The target is a DUF721 domain-containing protein from Bacteria candidate phyla.

Target sequence: MNEPVHISLILKKVMEQVEKKLVENSITEDINWEKIVGEDLAKGSKVVGKKGKKLIVKVADTCYMFELNRMKNIIIDKVNLKSKIQISDIKIIVSLEEF

Starting minibinder sequence: SNFYPPNLILDPSLVRLLVQLLEALRANGYDRAARRLEDALREAKAIAEANDDPDNVEVENRILRIILKALREVEAMIEEAERNQ

All structures and binding effects described here are computed predictions, and none has been measured.

Problem: With the starting binder as the reference, tell me what I67A does to predicted affinity.

Solution: It leaves it about unchanged, so the reference stays. I67, in the binder's helix 3, only grazes target V18, and alanine makes no lasting contact. This large hydrophobic side chain seems to contribute little to the interface.

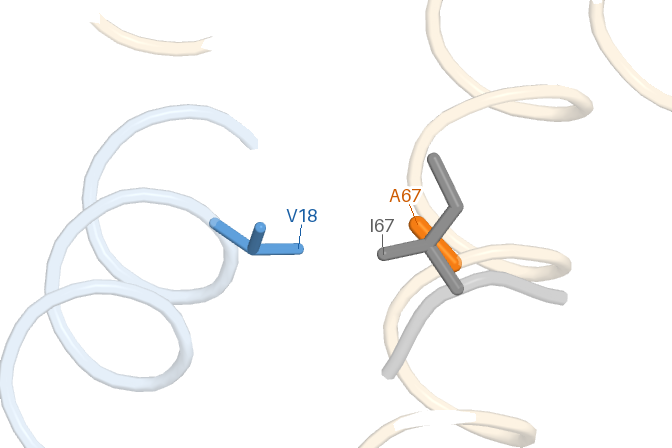
I67A near target V18, with the old side chain in gray, the new one in orange and target residues in blue. In every panel, a dashed line is a polar contact in that particular model; the text follows the consensus of the predictions, so the two can differ.

Problem: Is it true, as my colleague thinks, that N28G/E75R is predicted to bind more poorly than the reference?

Solution: No, it is predicted to bind more strongly, and it becomes the reference. In helix 1, binder N28 rests against target N2, E3 and I7, whereas glycine just brushes E3. In helix 3, arginine lies on target L11 and M15 as glutamate did. Elsewhere, binder L17 picks up target Q17, and binder R72 loses its salt bridge to target E19. Glycine may ease the fit near the end of its helix, or arginine's long carbon chain may cover the hydrophobic patch better, but neither mutation can be credited alone.

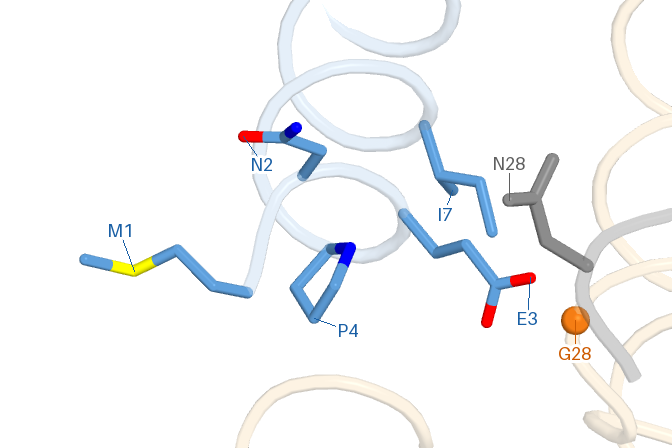
N28G with target M1, N2, E3, P4 and I7.

Problem: How does E58I stack up against the reference on predicted binding?

Solution: Behind it, so glutamate stays. Binder E58, early in helix 3, leans on target V48 and K58 and forms a salt bridge with that lysine. Isoleucine retains only V48, which suggests that hydrophobic contact here cannot make up for the charge pair.

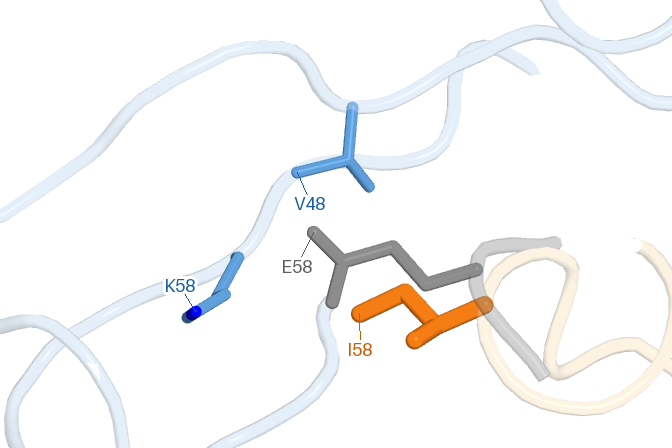
E58I with target V48 and K58.

Problem: E60D/R65S: keep or toss, binding-wise?

Solution: Toss; predicted binding worsens. Both mutations shorten side chains in helix 3. Aspartate preserves E60's salt bridge to target K51 but loses the hydrogen bond to target N25. Serine hardly reaches target L22, against which R65 rests. Binder E58 also ends up near the like charge of target E98. Lost reach is a plausible cause, though we cannot divide the cost between the mutations.

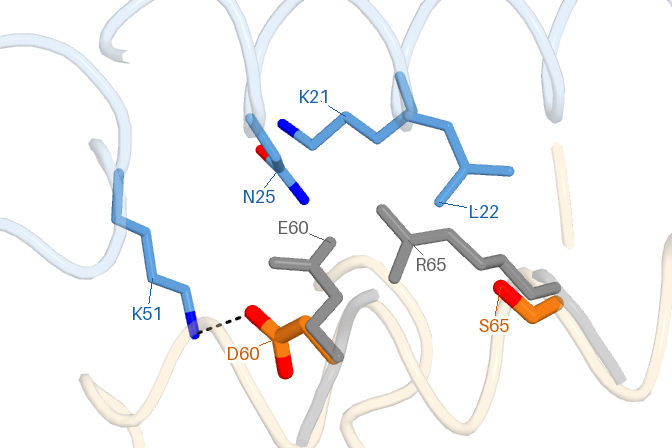
E60D/R65S with target K21, L22, N25 and K51.

Problem: Tell me what E82M does to predicted affinity for the target.

Solution: It leaves it much the same, and the reference stands. Late in helix 3, methionine settles against target P4, which glutamate only skims, and binder I78 gains contact with target I7. Extra packing at this edge apparently counts for little.

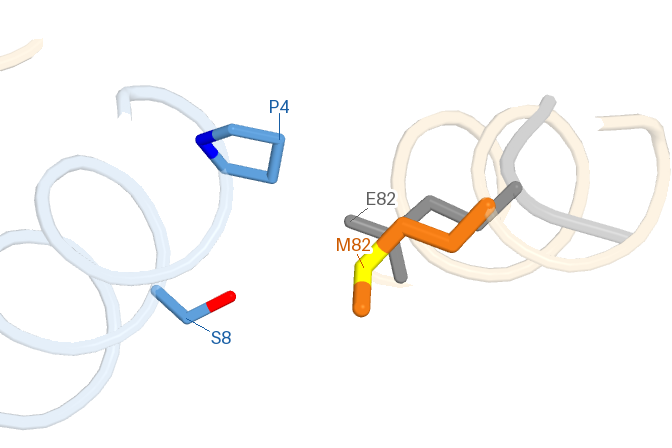
E82M with target P4 and S8.

Problem: My colleague expects L14F to bind more poorly than the reference. What is your opinion?

Solution: The prediction agrees with your colleague, so leucine stays. L14 in helix 1 contacts target V18, while phenylalanine spreads across target V14, Q17 and V18. Meanwhile binder L17 loses target Q17, and binder E58 no longer packs against target K58. The ring may displace its neighbours: touching more residues need not mean fitting better.

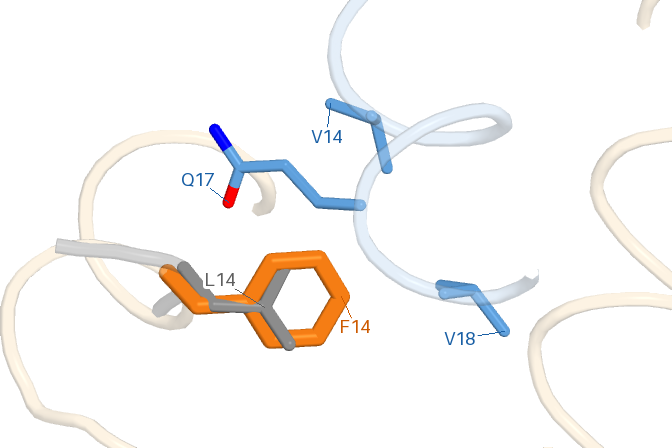
L14F with target V14, Q17 and V18.

Problem: How does the N56R candidate compare with the reference on modelled binding?

Solution: It falls behind and is set aside. N56, in the binder's loop before helix 3, lies against target I93, but arginine finds no stable partner. The salt bridge from binder D53 to target K91 disappears, as does the backbone hydrogen bond from binder P54 to target K51. A long, positive side chain probably unsettles a loop that faces target lysines.

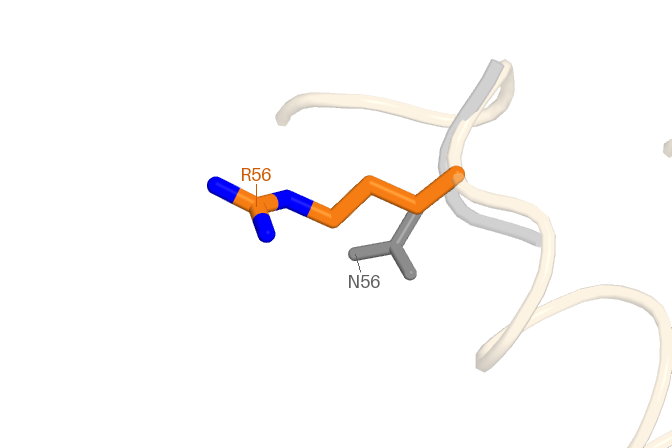
N56R, with the old binder laid onto the new pose and no target residue close enough to draw.

Problem: V59A: for binding, do we keep it or toss it?

Solution: Toss it; computed binding worsens. Neither valine nor alanine at this helix 3 position holds a contact with the target, so direct contacts do not explain the result. The neighbouring binder E58 now lies close to target E98, which hints at an indirect effect on how the helix sits.

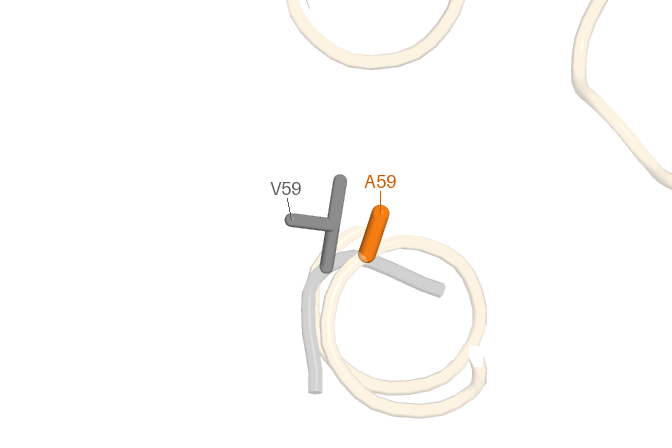
V59A, with no target residue near enough to draw.

Problem: Tell me how P54D affects predicted affinity.

Solution: It lowers it, so proline stays. Both residues make the same backbone hydrogen bond to target K51, and the contacts offer no explanation. Proline restricts backbone motion, so it may help hold this binder loop in shape.

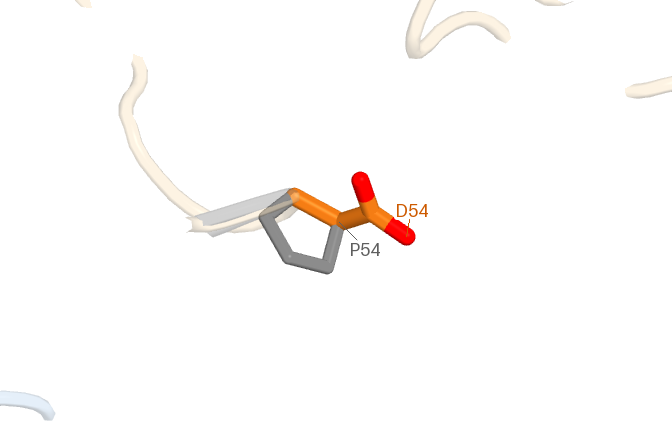
P54D, with no target residue within drawing range.

Problem: Is my colleague justified in expecting N56D to bind more poorly than the reference?

Solution: No, predicted binding is stronger, and this candidate becomes the reference. Aspartate keeps the loop's contact with target I93 and adds a salt bridge to target K58. Binder D53 also reaches I93, although binder E58 loses its packing against K58 and sits near target E98. Aspartate has nearly the shape of asparagine, so negative charge is the likely benefit. That also fits the setback with arginine here.

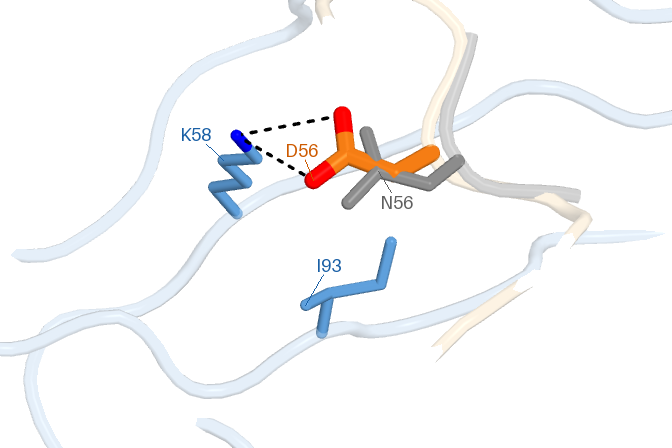
N56D with target K58 and I93.

Problem: Where does I78N stand against the reference on predicted binding?

Solution: Ahead of it, and it becomes the reference in turn. Old and new side chains alike make only glancing contact with target I7 and L11 from helix 3, so the position's own contacts do not explain the gain. Elsewhere, binder L17 now meets target V14, binder L25 meets target I7, and binder V57 regains target K51. Perhaps the mutation lets the whole binder settle more closely.

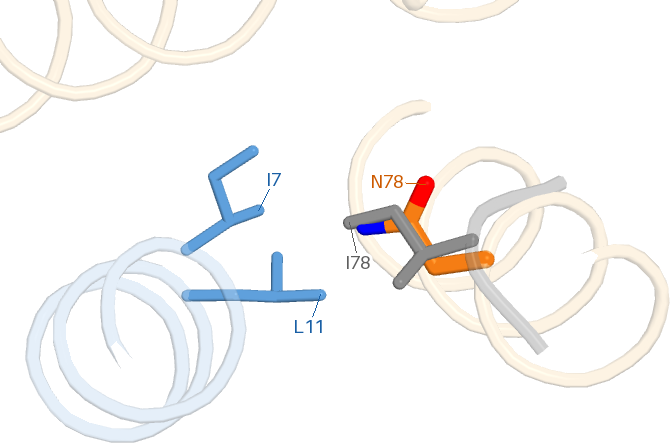
I78N with target I7 and L11.

Problem: E58L: keep or toss, as far as binding goes?

Solution: Toss; predicted binding worsens greatly. Leucine maintains contact with target V48 and removes the like-charge encounter with target E98, but forfeits the salt bridge to target K58. Binder V57 also slips off target K51. Taken with isoleucine at this position, the result suggests that pairing with K58 outweighs any repulsion from E98.

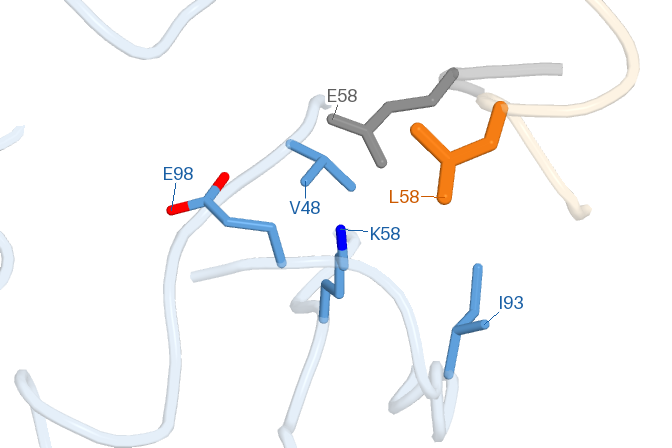
E58L with target V48, K58, I93 and E98.

Problem: Tell me what L17A does to modelled affinity.

Solution: It leaves it roughly unchanged, and we retain the reference. Leucine in helix 1 lies on target K13 and V14, while alanine only brushes target V14 and Q17. Binder Q20 loses target I10, and binder L25 loses target I7. These contacts appear dispensable, which cautions against attributing the I78N gain to the packing of binder L17 and L25.

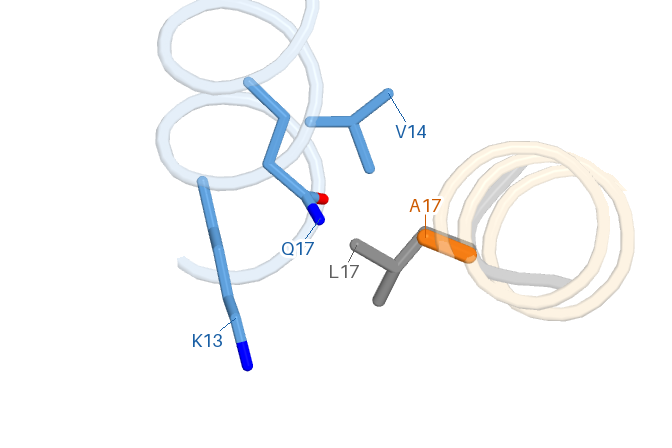
L17A with target K13, V14 and Q17.

Problem: My colleague thinks D11F/Y30E should bind more poorly than the reference. Does the prediction agree?

Solution: Yes, and the candidate is dropped. Both positions lie in binder loops. D11 has no persistent partner in the reference, and phenylalanine gains contact with target K21. Y30 rests on target I7, which glutamate scarcely touches. New hydrogen bonds from binder N78 and E82 to target S8 do not rescue the candidate. Trading an aromatic ring for a charge beside hydrophobic I7 is a plausible cost, but neither mutation is tested alone.

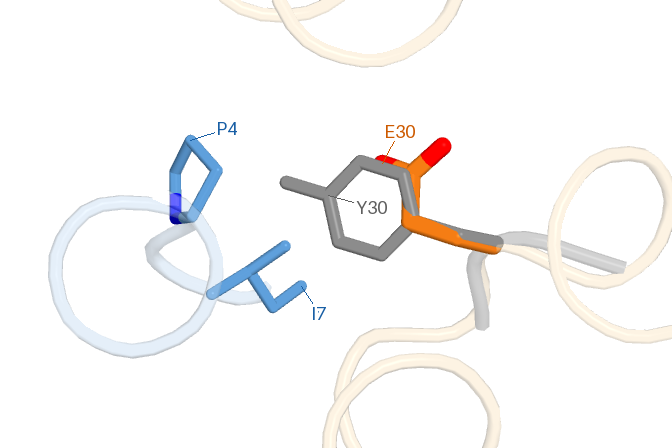
Y30E with target P4 and I7.

Problem: How does D56W stack up against the reference on computed binding?

Solution: Far behind it, so aspartate stays. Tryptophan leans on target K91, giving up the salt bridge to target K58 and the contact with target I93. Binder D53 lets go of K91 and I93, and binder P54 loses its backbone hydrogen bond to target K51. As with arginine, a bulky side chain without negative charge seems to disturb the whole loop.

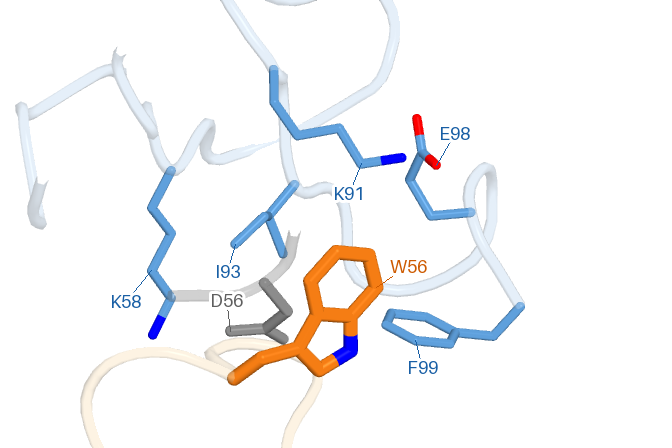
D56W with target K58, K91, I93, E98 and F99.

Problem: L71I: on binding, is it one to keep or to toss?

Solution: Toss; predicted binding weakens. Both isomers contact target L11, V14 and M15 from helix 3. Over in helix 1, binder L14 gains target V14 as binder L17 loses it, and binder Q20 leaves target I10. These shifts give no clear explanation, but isoleucine branches closer to the backbone and may fit the same patch less comfortably.

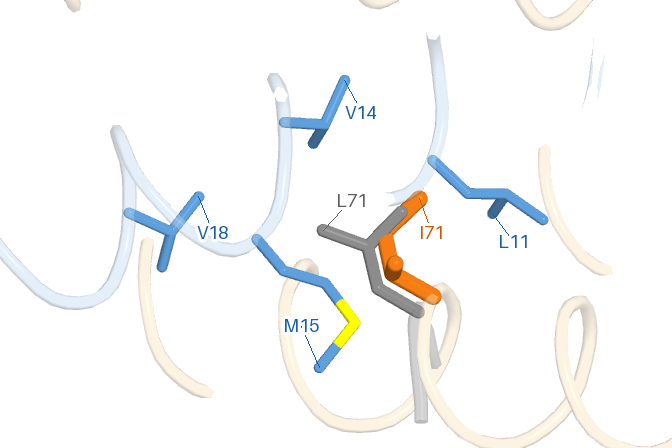
L71I with target L11, V14, M15 and V18.

Problem: Tell me what D53A/L68N does to predicted affinity.

Solution: It lowers it sharply, and the reference stands. In the loop, alanine gives up D53's salt bridge to target K91 and its contact with target I93. In helix 3, L68 lies against target V18 and E19, while polar asparagine retains only V18. Binder D55 also loses its salt bridge to target K54, and binder D56 and E58 part from target I93 and V48, respectively. Charge pairing and hydrophobic packing probably both suffer, though the mutations' separate effects are unknown.

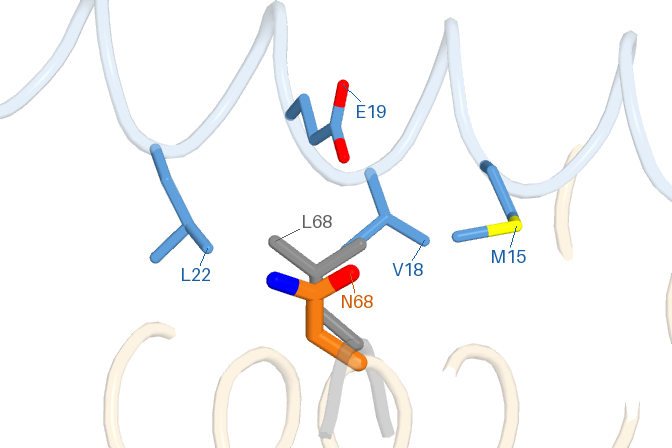
L68N with target M15, V18, E19 and L22.

The best design overall carries N28G/N56D/E75R/I78N. It is predicted to bind far better than the starting binder, and its interface is modelled with confidence.

Final sequence: SNFYPPNLILDPSLVRLLVQLLEALRAGGYDRAARRLEDALREAKAIAEANDDPDDVEVENRILRIILKALREVRAMNEEAERNQ

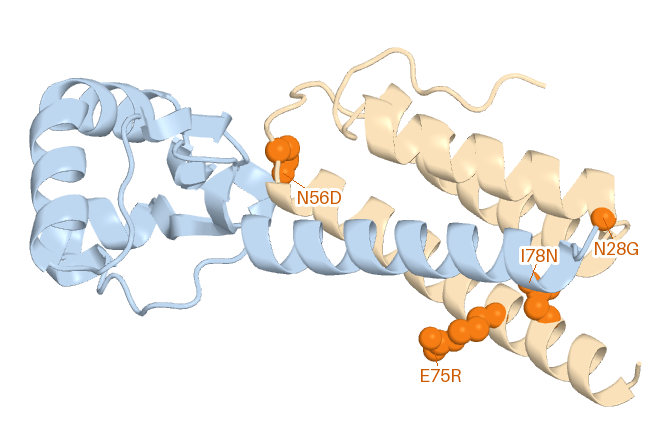
The final complex, with the target in pale blue, the binder in pale orange and the side chains that differ from the start as orange spheres.

So what does this target want from a binder? Facing its lysine-rich strands, the predictions favor acidic side chains: binder D53 at target K91, binder D55 at target K54 and K91, and binder D56 and E58 at target K58. The evidence is clearest at binder positions 56 and 58. More negative charge is not always better, since binder position 54 prefers proline to aspartate.

Along the target's helix, the predictions favor well-fitted hydrophobic side chains, notably binder L14 against target V18 and binder L71 against target L11, V14 and M15. Paired mutations give weaker support for retaining binder L68, aromatic Y30 and the long side chains of E60 and R65. Binder G28 and R75 are favored as a pair, and N78 and V59 are preferred despite little or no direct contact. Binder positions 17, 67 and 82 tolerate the changes tried.

The predictions argue against bulk or positive charge at binder position 56, hydrophobic replacements at 58, phenylalanine at 14 and isoleucine at 71. They favor preserving the acidic loop and the shape of the hydrophobic face over simply adding contacts.